Biochemist: The target is the bacterial large ribosomal subunit protein uL22: MEVKARLRYLQASPQKVRLVADLIRGKDVQEASNILQLSKKSAARPVHKLLKSAVANAENREETVDIDRLFIKEIWVDPGPTLKRIRAQPMGRAFRILKRQSHLTIKLDTRKGETES

The starting binder is a nanobody: EVQLVESGGGLVQPGGSLRLSCAASGFVFEFYRMSWVRQAPGKGLEWVATIQGLRGKTDYVDSVKGRFTISRDNAKKSLYLQMNSLRAEDTAVYYCAKHVDNTRYSFYRGQGTLVTVSS

Structure prediction before any mutation:
Amino acid sequence: MEVKARLRYLQASPQKVRLVADLIRGKDVQEASNILQLSKKSAARPVHKLLKSAVANAENREETVDIDRLFIKEIWVDPGPTLKRIRAQPMGRAFRILKRQSHLTIKLDTRKGETES
Amino acid sequence: EVQLVESGGGLVQPGGSLRLSCAASGFVFEFYRMSWVRQAPGKGLEWVATIQGLRGKTDYVDSVKGRFTISRDNAKKSLYLQMNSLRAEDTAVYYCAKHVDNTRYSFYRGQGTLVTVSS
Repeated sequence: MEVKARLRYLQASPQKVRLVADLIRGKDVQEASNILQLSKKSAARPVHKLLKSAVANAENREETVDIDRLFIKEIWVDPGPTLKRIRAQPMGRAFRILKRQSHLTIKLDTRKGETES
Repeated sequence: EVQLVESGGGLVQPGGSLRLSCAASGFVFEFYRMSWVRQAPGKGLEWVATIQGLRGKTDYVDSVKGRFTISRDNAKKSLYLQMNSLRAEDTAVYYCAKHVDNTRYSFYRGQGTLVTVSS
């Protein structure tokens, strides 16, 4: 069973978010939650929130889903819009500050191998 | 290692109230559906109430609807059962239960806490 969750317009660059996403790709949801909770990277918090949302979606779809078998099948980051800010400086110059954004998608699935043999 | 420790049981008069607590450790508490089950003397286990982990949806056996309230605090890794309007038939050992999967009656439980409702 496959479920999905998406976070758009995350205020972090795709590169920073991908570093966190790579830590948890392929992991069981419990292990991933522990990694994210212990991580000091700023992008870990929104990624953790998205993981929780995906687990909740799995619970909604299958009332008695086996959380122990739930794992991160896919996780990826798309670049979002770049916001431009103009900041005045005391010497009469203005310059742009670029604020990159990310779209993060996570897919969960249950591991195979449960049979009535 | 999954550990569940129930507390809050005791002797109470009919119509009284008790609040049961369960301290959980050894797993990511917020991900898992939790239940209270009870066992009256000489009887089998009876499911009482269930609460989902992240969305918090609750369900109750008909005999306790309107009297019992299941709740959880994911930050404290604790499960609660508020029992009001207690009756003699509520006398049982109450167990906190962590569900494992959707294909079996598999759950972990603690040692339980005794609730006695008697005049």

Where does it sit?

Structural biologist: Against helices around target Gln30 and Lys52 to Asn60, and the loop running on to Asp68. Numbering is sequential along each chain, not by an antibody scheme. The structures, and every verdict on binding, are computed rather than measured.

Biochemist: In the binder's CDR1 loop, Tyr32 contacts target Ile67 and hydrogen-bonds to Gln30 and Asp68. In CDR2, Arg55 lies against target Ala56 and Asn60 and hydrogen-bonds to Asn57. Does Y32P with R55G weaken or strengthen binding?

Structural biologist: It greatly weakens predicted binding, leaving no reliable pose. Both side chains' contacts are probably lost, and proline may distort CDR1.

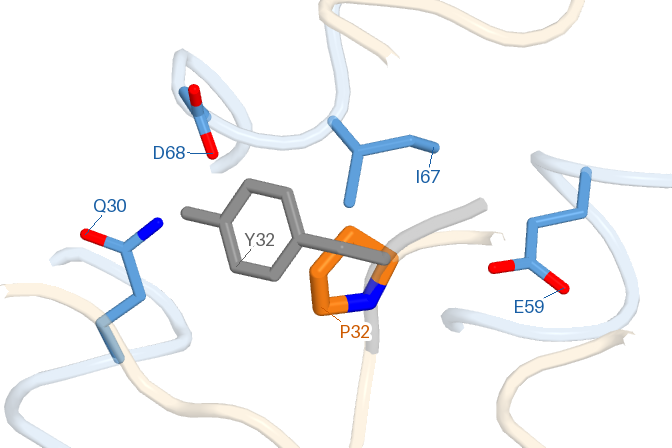
Y32P near target Gln30, Ile67 and Asp68, with the old side chain gray, the new one orange and target residues blue. Here and below, any dashes link polar atoms that lie close in one sampled model; the discussion ignores those that don't recur across predictions.

Biochemist: Binder Phe31 nestles among target Val29, Gln30, Ser33, Val55 and Ile67, while binder Arg33 hydrogen-bonds to target Glu63's backbone. Is binding enhanced by F31R with R33H?

Structural biologist: No, it is predicted to fall sharply, and the binder cannot be placed confidently. A charge plausibly suits that largely nonpolar patch poorly, though either mutation could be responsible.

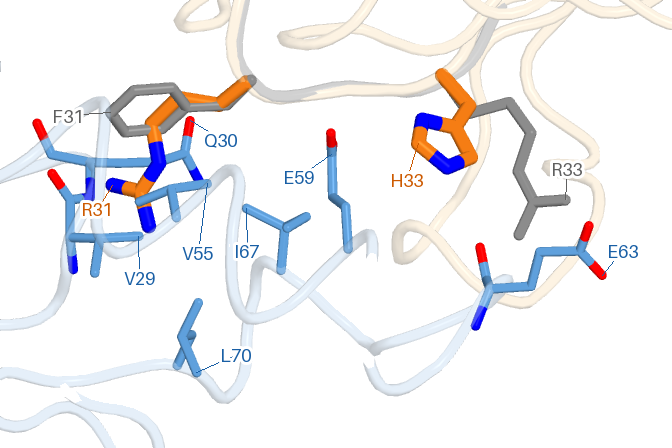
F31R and R33H laid onto the earlier pose, near target Val29, Val55, Glu63 and Ile67.

Biochemist: What would you expect from F31W alone, in that same patch?

Structural biologist: Probably much weaker binding, again without a dependable pose. Tryptophan is still aromatic, so its extra bulk is the likely trouble.

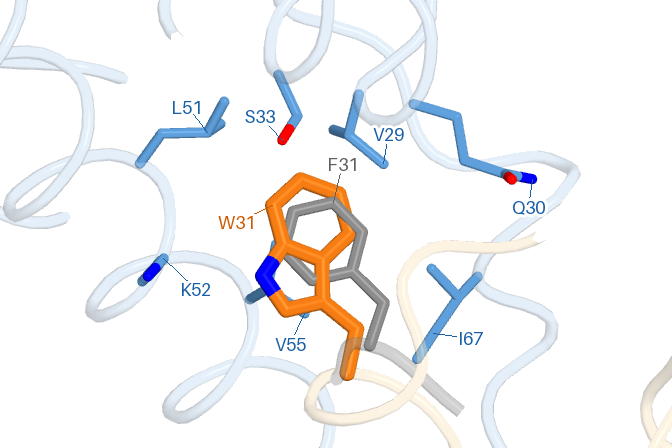
F31W among target Val29, Leu51, Val55 and Ile67.

Biochemist: Does F31I with R55H, altering that patch and the contacts around target Asn57, weaken or strengthen binding?

Structural biologist: It weakens modelled binding severely, and no convincing pose emerges. Isoleucine may not fill the space as a flat ring does, but histidine could contribute too.

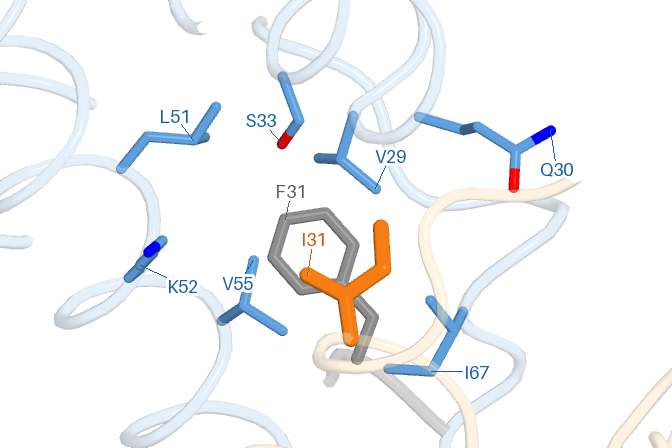
F31I beside target Val29, Ser33, Val55 and Ile67.

Biochemist: Binder Gly53 grazes target Glu59, and Asp101, in CDR3, rests on target Asp66. Does G53Q with D101N enhance binding?

Structural biologist: No, predicted binding is diminished, with the pose uncertain. Glutamine may crowd a spot where glycine fits, although there are no reliable contacts to confirm that.

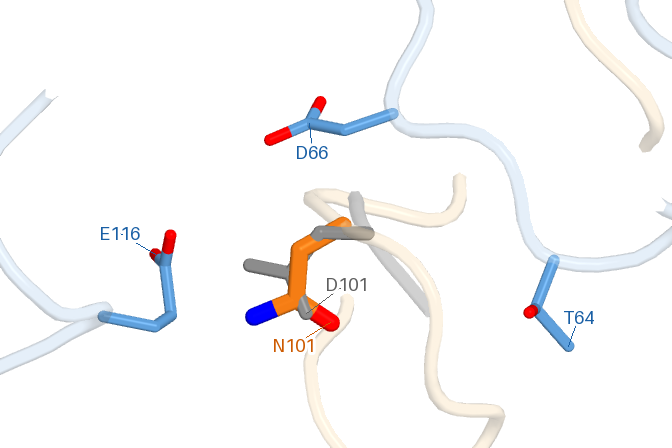
D101N near target Thr64 and Asp66.

Biochemist: Binder Phe27 only brushes target Gln30. What should F27Y do, if anything?

Structural biologist: Probably nothing; predicted binding is about the same. Tyrosine finds no lasting contact, suggesting a peripheral position, though binder Val28 loses its backbone hydrogen bond to target Gln30. The starting design remains the running best.

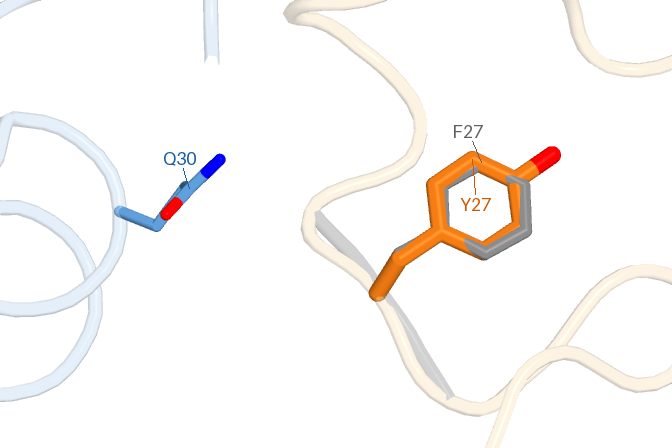
F27Y beside target Gln30.

Biochemist: Binder Tyr32 hydrogen-bonds to target Gln30 and Asp68, whereas binder Thr103 has no consistent partner. Does Y32F with T103R weaken or strengthen binding?

Structural biologist: It strengthens predicted binding, and this mutant becomes the running best. Phe32 keeps the packing against target Gln30, Ile67 and Asp68, while Arg103 skims target Glu62 to Thr64. Binder Lys98 gains a salt bridge to target Asp68, though binder Asn102 loses packing against target Thr64 and Val65. Removing the hydroxyl may free Asp68 for the lysine, but neither mutation is tested alone.

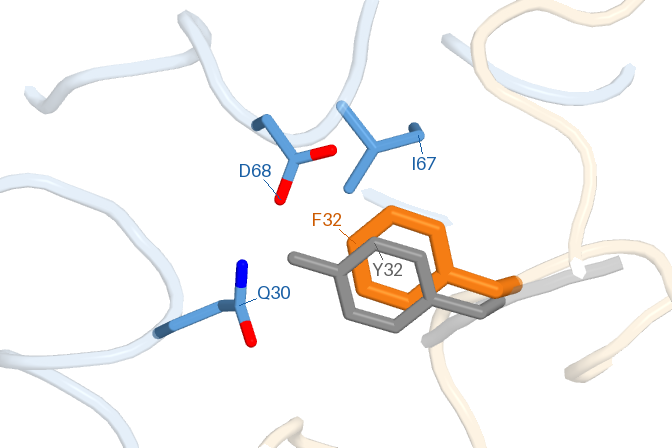
Y32F against target Gln30, Ile67 and Asp68.

Biochemist: With Arg103 only skimming that target loop, is binding enhanced by R103Y?

Structural biologist: No, it is diminished in the prediction, although binder Tyr103 and Asn102 both settle against target Thr64. A positive charge near target Glu62 and Glu63 may be worth more than that packing.

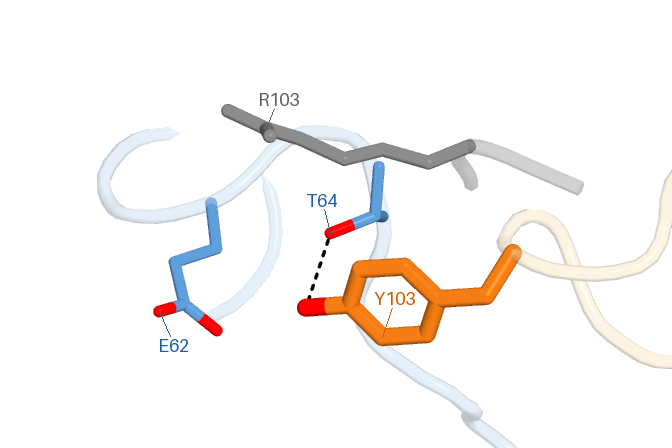
R103Y near target Glu62 and Thr64, with the old binder laid onto the new pose.

Biochemist: Binder Leu54 covers target Lys52, Val55 and Ala56, its backbone hydrogen-bonding to Glu59. Binder Val100 lightly touches target Val65 to Ile67. What do you expect from L54I with V100T?

Structural biologist: Probably stronger binding, so both join the running best. Ile54 keeps leucine's contacts, Thr100 brushes target Asp66 to Asp68, and binder Phe31 loses its packing against target Ile67. Threonine may suit the acidic loop, or isoleucine the helix; the contacts don't settle it.

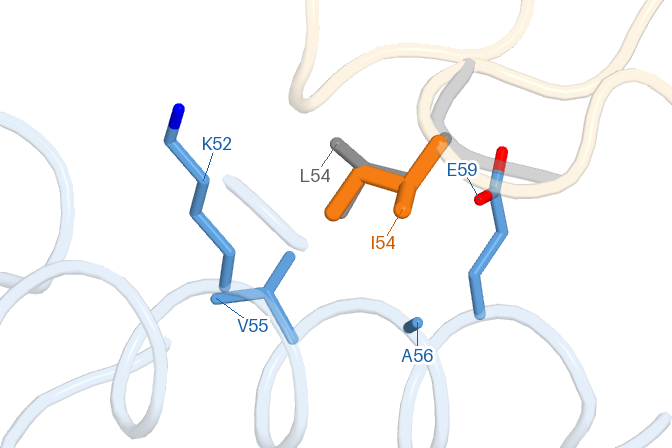
L54I against target Lys52, Val55, Ala56 and Glu59.

Biochemist: Does T100S, at that light contact with the target loop, weaken or strengthen binding?

Structural biologist: It weakens computed binding drastically. Serine brushes the same residues, but binder Ile54 loses its backbone hydrogen bond to target Glu59. The branching shared by valine and threonine may help hold CDR3 in shape.

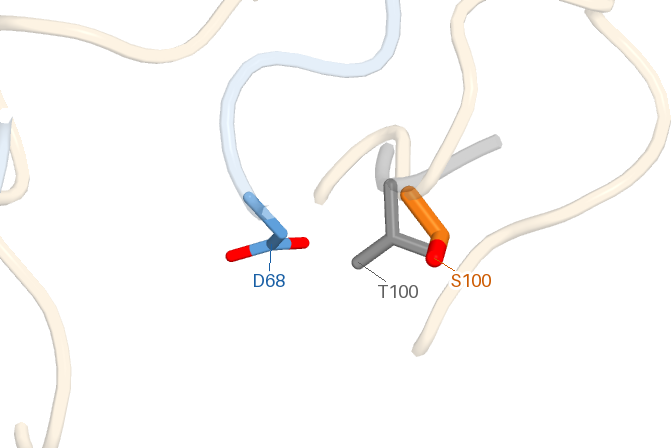
T100S near target Asp68.

Biochemist: Binder Arg33 now merely grazes target Glu59. Is binding enhanced by R33M?

Structural biologist: Yes, predicted binding is enhanced, and Met33 enters the running best. It also just grazes Glu59, while binder Tyr105 gains contact with target Thr64. The benefit may be indirect, with methionine letting CDR3 settle.

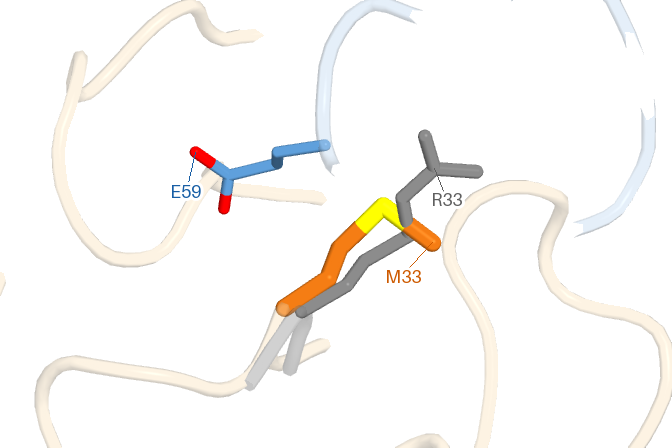
R33M beside target Glu59.

Biochemist: Binder Val28 touches target Gln30 and Ser33, with a backbone hydrogen bond to Gln30, and Ile54 still covers the target helix. What should V28Y with I54Y do?

Structural biologist: Probably weaken binding a great deal. Tyr28 adds a hydrogen bond to target His48, but Tyr54 loses target Val55 and the bond to Glu59, and binder Arg55 slips off target Asn60. That suggests a ring is too bulky at 54, though the mutations aren't separated.

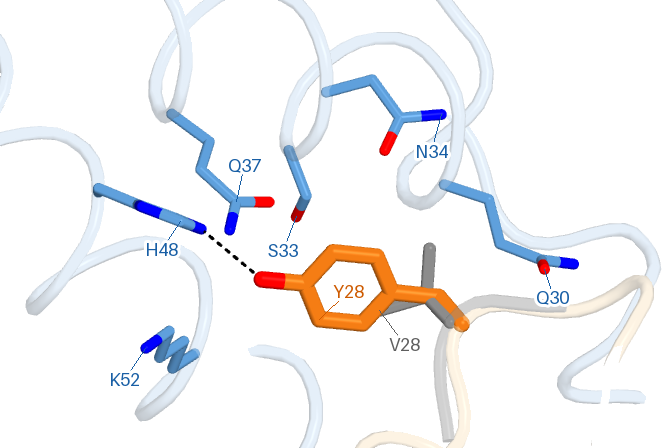
V28Y near target Gln30, Ser33 and His48.

Biochemist: Binder Glu30 lies along target Lys52, forming a salt bridge. Binder Arg103 now hydrogen-bonds to target Glu62's backbone and contacts Thr64. Does E30D with R103G weaken or strengthen binding?

Structural biologist: It weakens predicted binding. Asp30 keeps the salt bridge without the packing, Gly103 holds no contact, and binder Asn102 loses its bond to target Glu59's backbone. Both replacements may simply lack reach.

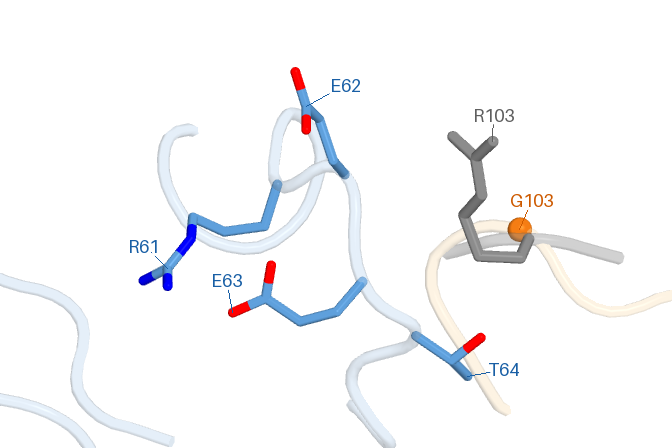
R103G beside target Arg61 to Thr64.

Biochemist: Binder Asp101 now rests on target Thr64, and binder Asn102 hydrogen-bonds to the target backbone at Ala58, Glu59, Arg61, Glu63 and Val65. Does D101F with N102Q enhance binding?

Structural biologist: No, modelled binding is greatly diminished. Phe101 contacts target Thr64 and Asp66, but Gln102 retains only Glu59, and binder Thr100 and Arg103 lose their bonds to the target backbone. Glutamine's extra carbon probably spoils the fit, though phenylalanine may share the blame.

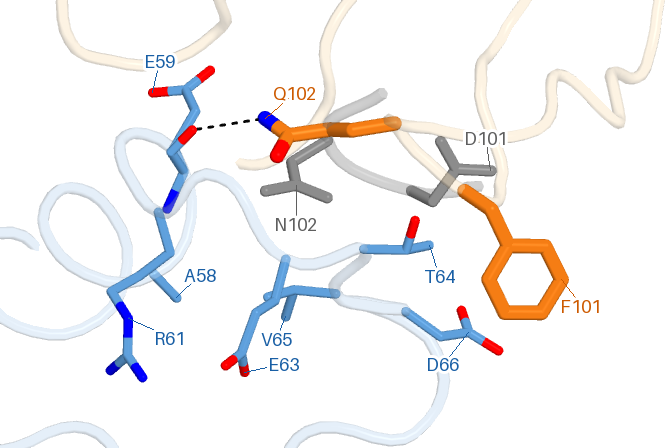
N102Q and D101F near target Glu59, Thr64, Val65 and Asp66.

Biochemist: Binder Val28 meets target Gln30 and Ser33, and binder Tyr105 meets target Thr64. What would V28L with Y105F do?

Structural biologist: Probably weaken binding sharply. Leu28 loses target Ser33, and Phe105 has no stable contact. Binder Phe31 also loses target Leu51, and binder Asn102 its bond to target Glu59. Small changes at the edges may unsettle the center.

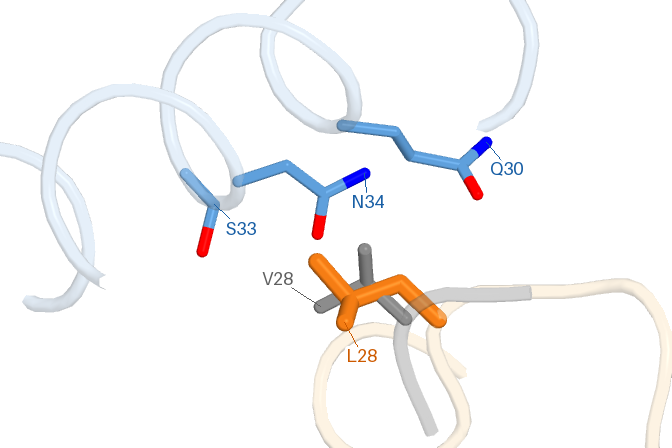
V28L beside target Gln30, Ser33 and Asn34.

Biochemist: With binder Phe27 brushing target Gln30 and binder Asp101 on target Thr64, does F27L with D101E weaken or strengthen binding?

Structural biologist: It is predicted to weaken it greatly. Both replacements keep those contacts, but CDR3 loses hydrogen bonds to the backbone of target Ile67 and Glu63, and Arg103 leaves target Thr64. The longer glutamate may displace its neighbors, or leucine may support CDR1 less well.

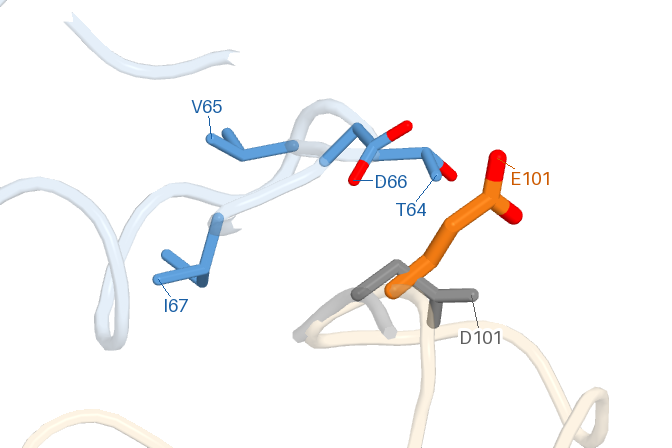
D101E alongside target Thr64 to Ile67.

Biochemist: Which design is best overall?

Structural biologist: The mutant carrying Y32F, R33M, L54I, V100T and T103R, predicted to bind far better than the start, with a confidently modelled interface: EVQLVESGGGLVQPGGSLRLSCAASGFVFEFFMMSWVRQAPGKGLEWVATIQGIRGKTDYVDSVKGRFTISRDNAKKSLYLQMNSLRAEDTAVYYCAKHTDNRRYSFYRGQGTLVTVSS

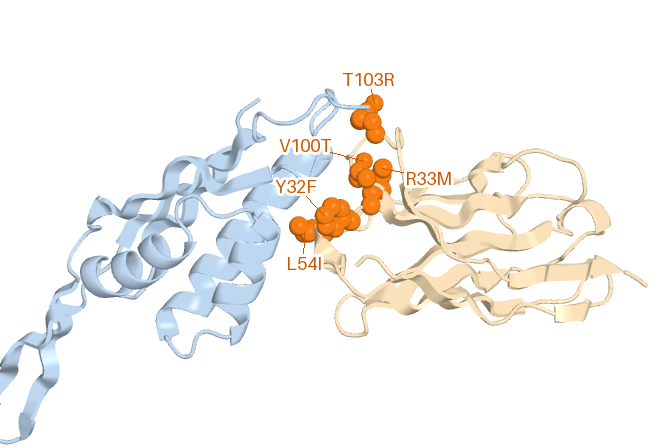
The final complex, target pale blue and binder pale orange, with side chains that differ from the start as orange spheres.

Biochemist: So what does this target want from a binder?

Structural biologist: The predictions favor phenylalanine at binder position 31, against target Val29, Leu51 and Val55, and a branched nonpolar residue at 54 on the helix. The favored design pairs binder Glu30 and Lys98 with target Lys52 and Asp68, sets binder Phe32 against target Ile67, and keeps binder Arg55 bonded to target Asn57.

Along the target loop, they favor binder Asn102 bonding to the backbone, flanked by Asp101, Arg103 and Tyr105, with threonine over serine at 100 and methionine over arginine at 33. They disfavor tryptophan at 31 and tyrosine at 103 and, less certainly because the mutations come in pairs, proline at 32, a large ring at 54 and longer side chains at 101 or 102.